# A nanobody against a DapH/DapD/GlmU-related protein

The nanobody covers a patch of strands and adjoining loops on a bacterial DapH/DapD/GlmU-related protein, where small nonpolar residues lie near a tryptophan and several charged side chains. All structures and binding changes here come from computation, not experiment.

Target: MKRGCTILDAAPITIGDNCLLASGVVISTAGHPLDPVERAKGEEFAQAITIGNDVWFGANVTVCPGVTIGDNVVVGAGSVVVKDLPANSVCVGSPAKPIRYLQDGERKP

Starting nanobody: QVQLQESGGGLVQAGGSLRLSCAVSGITSSFYLIYWYRQAPGKQRELVAIILSDGSTYYADSAKGRFTISRDNTKNTVYLQMDNLKPEDTAVYYCNALEMSGEYWGQGTQVTVSS

A model of the two together, with the target as the first chain:
Amino acid sequence: MKRGCTILDAAPITIGDNCLLASGVVISTAGHPLDPVERAKGEEFAQAITIGNDVWFGANVTVCPGVTIGDNVVVGAGSVVVKDLPANSVCVGSPAKPIRYLQDGERKP
Amino acid sequence: QVQLQESGGGLVQAGGSLRLSCAVSGITSSFYLIYWYRQAPGKQRELVAIILSDGSTYYADSAKGRFTISRDNTKNTVYLQMDNLKPEDTAVYYCNALEMSGEYWGQGTQVTVSS
């Protein structure tokens, strides 16, 4: 069921302990600039991604280059992570944004 | 094992309403998310709504104001109430669970909205 996850580590990707990646998750340090002038130069760029401990990614989440995701984050299905996500949060959307913060122990057994 | 079973799909005229049900069993975690997704022919799967174990909800822009996700803990069932339906809401609707042991999907239920 976890088929289709893609990790493109042209720059370092750090993933902490106890992370869950659902189907179709893409974590990519590589991309093309959005600026038409920069893209016309044919340059690719790579920026490191740091993902903390206890991060859950719902299905078909995309993590873009250069983001830091804190500990204890849940990223809702279909979200696009384009900027840093704060620890202890549930984040959704394109772009992903916090919709709720988690209390200590809320996700622990 | 977590199991999910959708029901309540069918044919409805534009402007009408349907309520989808997702019967959920086997979740042992106190924290989990239940999603509704949909997939129209030839399209990618699209998030519709999310409900967390504490009752918090989130809606995709396409669903806001028209759809309501809810949960009945006595029946272990999550609902998607869909109002003011439009032909573009035609799709197979899936429920999905994300919890400590992994991700689980239902089989899907067809919703068809005629003009």

Residues are numbered sequentially along each chain, not by an antibody scheme. All mutations are in the binder, and each mutant is made from the running best and compared with it.

## The loops facing target A22 and W56

Q: Is E103F predicted to make the binder stick better?

A: No, it makes predicted binding much worse. In CDR3, E103 rests against target A22 and A59, and with phenylalanine there the binder finds no reliable placement. A rigid ring may fit poorly against these small loop residues.

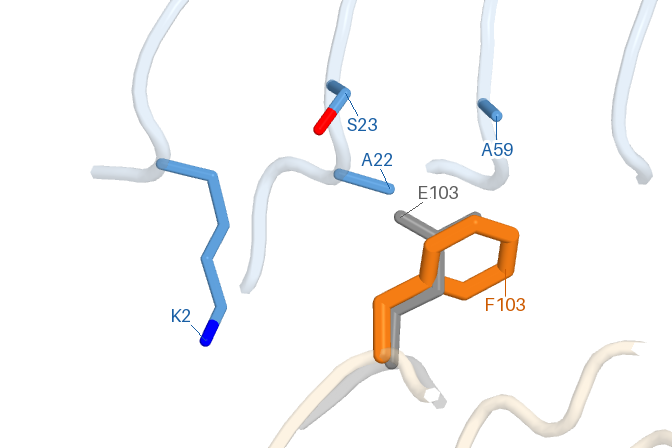
E103F near target A22 and A59, with the old side chain gray, the new one orange and target residues blue. Here and below, any dashes link polar atoms that lie close in one sampled model; the discussion ignores those that don't recur across predictions.

Q: Does F31V/D54Y bind more tightly in the model?

A: No, predicted binding is far weaker. F31 in CDR1 touches target W56, V74, L102, E106 and R107. D54 in CDR2 forms a salt bridge with target R100, though it also lies near the like-charged E106. No convincing complex forms, and losing either the ring or the salt bridge could be responsible.

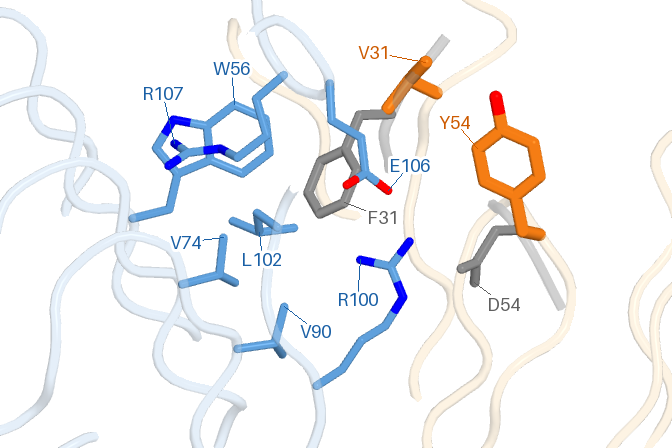
F31V/D54Y overlaid on the earlier pose, near target W56, R100 and E106.

## The position facing target G76

Q: Is Y35K likely to hurt the interaction?

A: Yes, it is expected to hurt badly. Y35 of CDR1 lies against target G76, and the lysine mutant has no dependable pose. Glycine offers no counter-charge, so burying lysine here is probably costly.

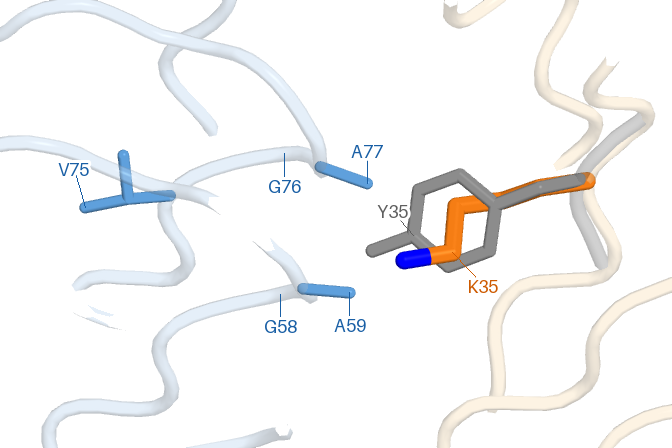
Y35K overlaid on the earlier pose, near target G76 and A77.

Q: True or false: Y35M weakens predicted binding.

A: False, predicted binding strengthens, and this becomes the running best. Methionine gives up the touch on target G76 and makes no lasting contact, so contacts do not explain the gain. A flexible, uncharged side chain may simply be easier to accommodate.

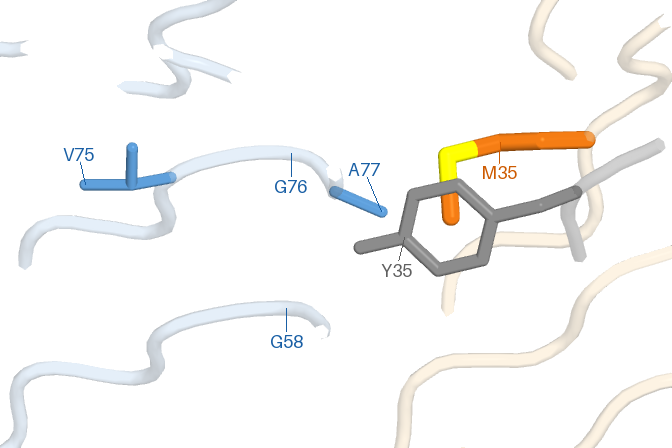
Y35M near target G76 and A77.

## Around target W56 and R100

Q: Good or bad for predicted binding: F31L/Y58P?

A: Very bad. F31 loses its ring, while proline replaces the CDR2 tyrosine that covers target V92 and I99. The model cannot place this mutant with confidence. Lost packing at either site, or a backbone distorted by proline, could explain it.

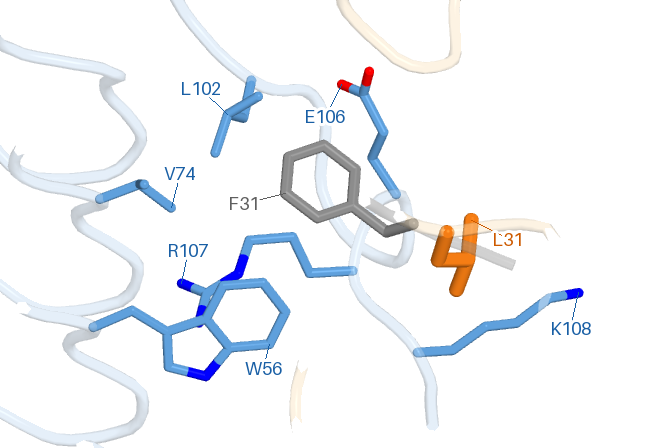
F31L overlaid on the earlier pose, near target W56, V74 and L102.

Q: Should F31R improve binding in the model?

A: No, predicted binding falls sharply, with no credible pose. This mutation isolates position 31. Arginine could in principle pair with target E106, but it seems a poor substitute for a ring among target W56, V74 and L102, and it brings positive charge near target R107.

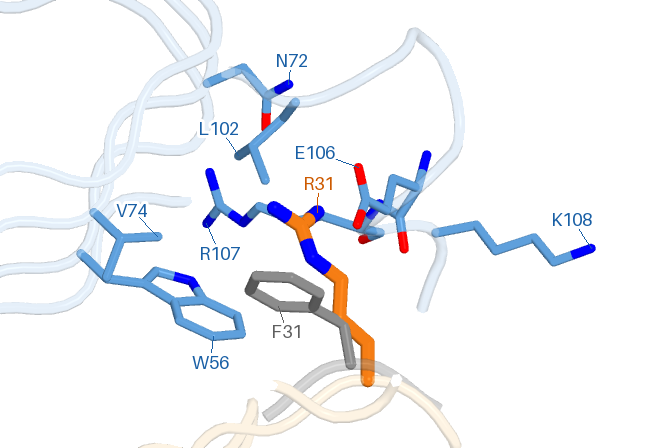
F31R overlaid on the earlier pose, near target W56, E106 and R107.

Q: Is L52S/E99N predicted to bind more tightly?

A: No, it is predicted to bind far more weakly. L52 in CDR2 leans on target R100, whereas E99 in CDR3 only grazes target L20 and W56. The mutant has no settled placement. Serine probably offers too little surface to the arginine, although E99N may also contribute.

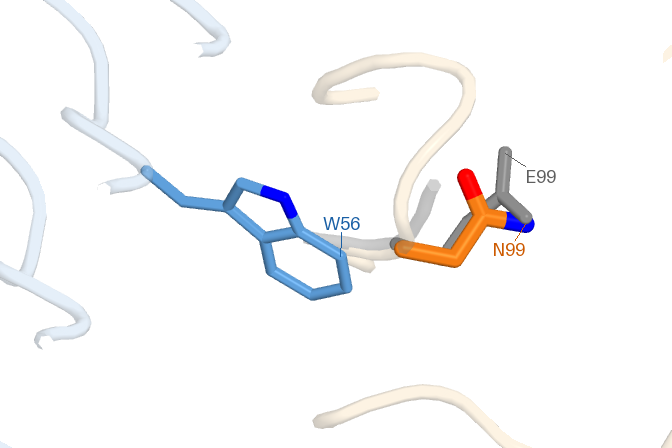
E99N overlaid on the earlier pose, near target W56.

Q: Would F31H/L33V be expected to harm the interaction?

A: Yes, the predicted harm is severe, and the pose becomes uncertain. Histidine keeps a ring at position 31, but a smaller, more polar one. Valine shortens the CDR1 leucine that reaches target V74. Both may thin the nonpolar packing.

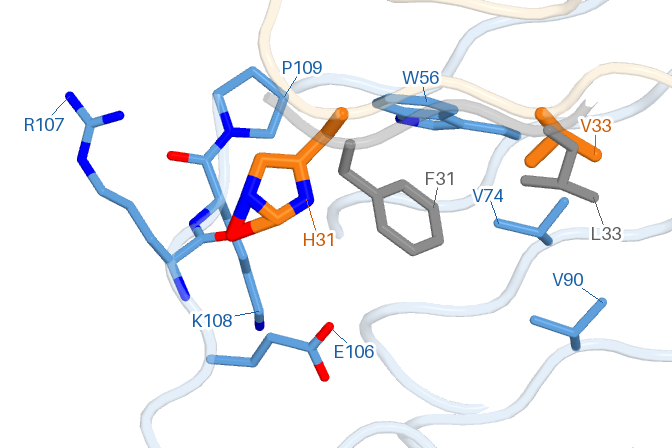
F31H/L33V near target W56, V74 and V90.

Q: True or false: S30L/L52F is a weaker binder in the model.

A: False, it is predicted to be stronger and becomes the running best, retaining Y35M. In CDR1, S30 gives up a hydrogen bond to the backbone of target K108, and leucine makes no persistent contact in its place. F52 keeps the contact with target R100 and adds V90. That wider coverage is a plausible cause, but neither mutation is tested alone.

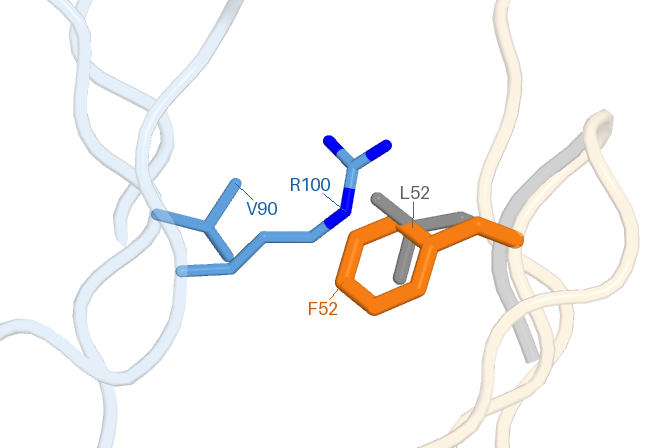
L52F near target V90 and R100.

Q: Is F31H/E99F good or bad for modelled binding?

A: Very bad. F31, now against target W56, L102, E106 and R107, again becomes histidine, and a bulky ring replaces the lightly engaged E99. No trustworthy pose emerges. Both F31H mutants fare poorly, which casts suspicion on histidine without isolating it.

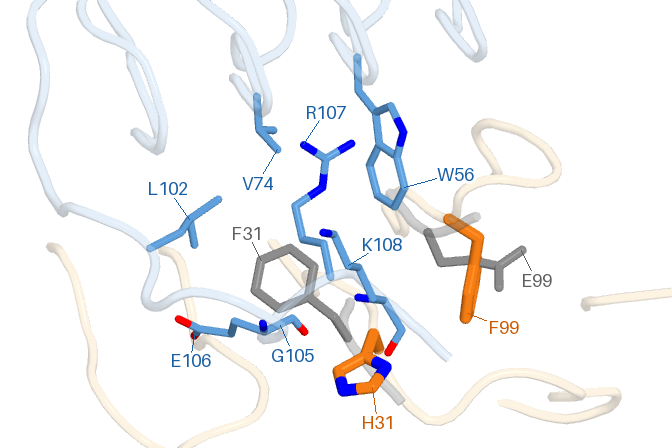
F31H/E99F near target W56, L102 and E106.

Q: Does L98R help the binder stick, as predicted?

A: No, predicted binding is much worse. L98 in CDR3 sits against target W56, and with arginine the binder cannot be placed reliably. Although arginine can stack on tryptophan, its length and charge appear unsuited to this spot.

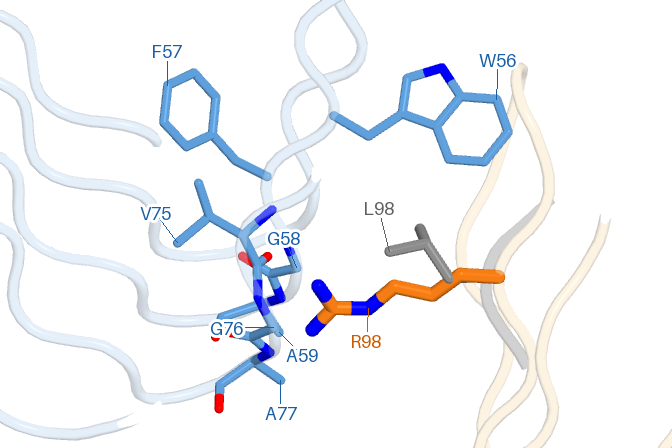
L98R overlaid on the earlier pose, near target W56, G58 and G76.

Q: Is tighter binding expected from F52L/M100L?

A: No, predicted binding is far weaker. Back as leucine, position 52 keeps target R100 but loses V90. In CDR3, L100 keeps methionine's contact with target P109 and adds W56. The result fits a useful role for the F52 ring, though the branched L100 may carry its own cost.

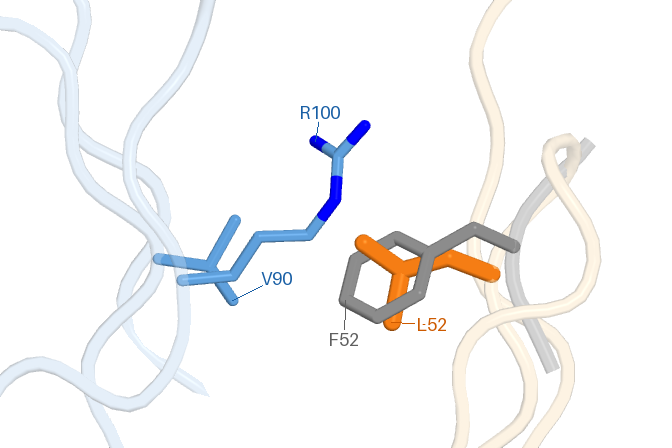
F52L near target V90 and R100.

Q: Is F31E/L33N likely to damage the interaction?

A: Yes, the predicted damage is heavy, and no clear pose remains. Two nonpolar CDR1 side chains turn polar. Glutamate would face target W56 and the negative E106, while asparagine would face target V74, so both probably lose favorable packing.

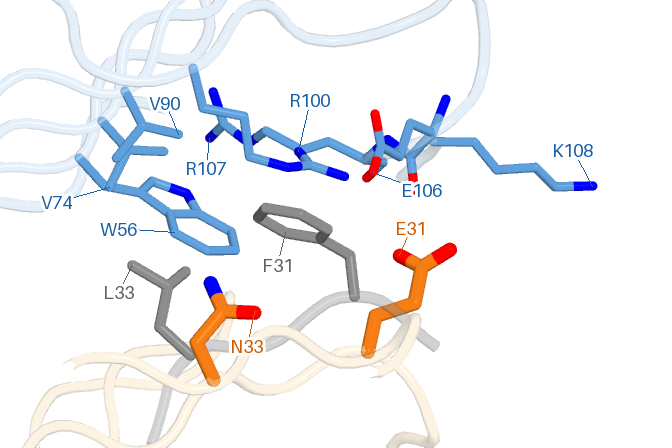
F31E/L33N overlaid on the earlier pose, near target W56, V74 and E106.

## The strands at target V74, V90 and V92

Q: True or false: L33M/E99K lowers predicted affinity.

A: True, predicted affinity drops. M33 reaches target V90 as well as V74, and K99 hydrogen-bonds to the backbone of target P109. However, binder F31 loses target W56, L102 and E106, while binder Y32 takes up target R100, L102 and E106. The new contacts apparently do not repay this CDR1 rearrangement.

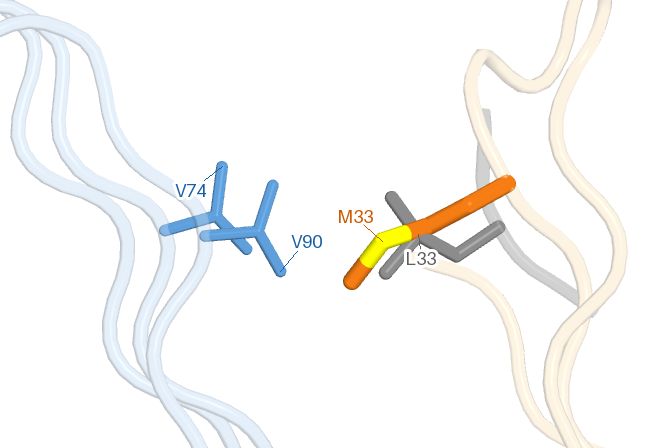
L33M near target V74 and V90.

Q: Good or bad in the model: F52Y?

A: Very bad for predicted binding. F52 lies on target V90 and R100, and adding just a hydroxyl leaves no well-supported pose. The polar group may be crowded or buried without a partner.

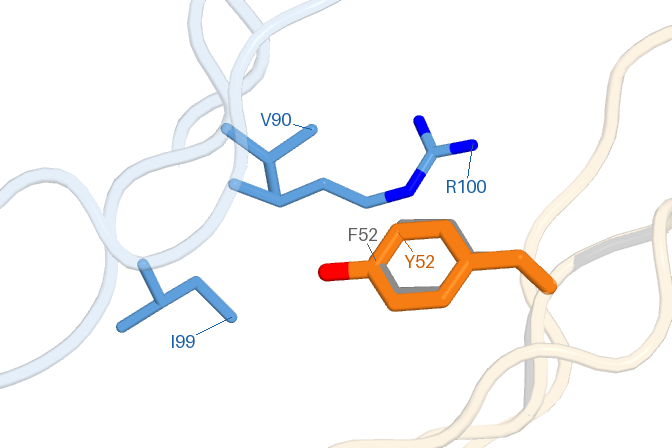
F52Y overlaid on the earlier pose, near target V90, I99 and R100.

Q: Does L33M/I50L improve predicted binding?

A: No, it is predicted to make binding much worse. M33 again adds target V90 to V74, and L50 in CDR2 only brushes target V92 and I99, as isoleucine does. Elsewhere, binder M100 gains target W56, but binder S56 loses its hydrogen bond to target R100. These small shifts hardly explain so large a drop.

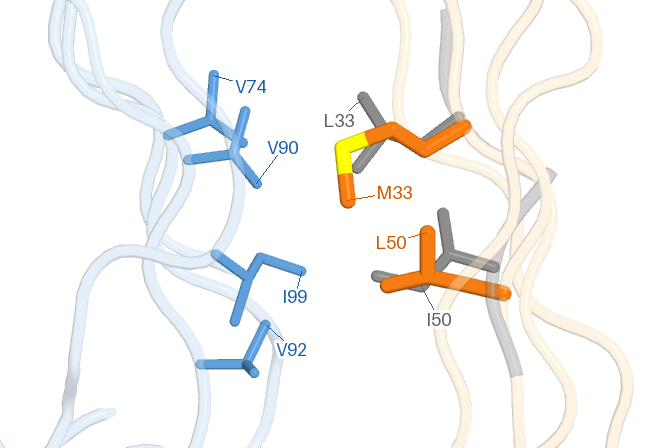
L33M/I50L near target V74, V90, V92 and I99.

## The whole interface

The overall best is S30L/Y35M/L52F. It is predicted to bind far better than the starting nanobody, with moderate confidence in the modelled interface.

Final nanobody: QVQLQESGGGLVQAGGSLRLSCAVSGITSLFYLIMWYRQAPGKQRELVAIIFSDGSTYYADSAKGRFTISRDNTKNTVYLQMDNLKPEDTAVYYCNALEMSGEYWGQGTQVTVSS

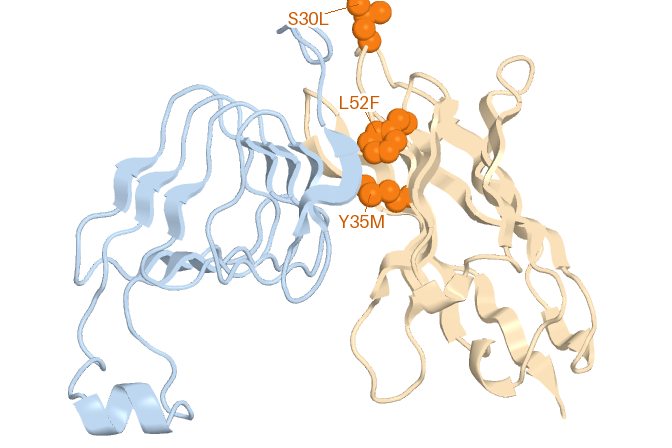
The final complex, with the target pale blue, the binder pale orange and the side chains of S30L/Y35M/L52F as orange spheres.

The predictions favor nonpolar coverage of target W56 and the nearby valines. That means phenylalanine at binder position 31, leucines at 33 and 98, and phenylalanine at 52, spanning target V90 and R100. They prefer methionine to tyrosine or lysine at 35, and glutamate to phenylalanine at 103, where the final design hydrogen-bonds to the backbone of target A59.

Binder D54 and S56 supply polar partners for target R100, Y58 covers target V92 and I99, and M100 meets target P109. Framework residues Y37 and W105 rest on target A77, and L47 on target V92. None of these binder residues is tested alone.

The clearest things to avoid are positive charge at binder positions 31, 35 and 98 and tyrosine at 52. Extra contacts are no guarantee, since several mutants gain them and still lose predicted affinity.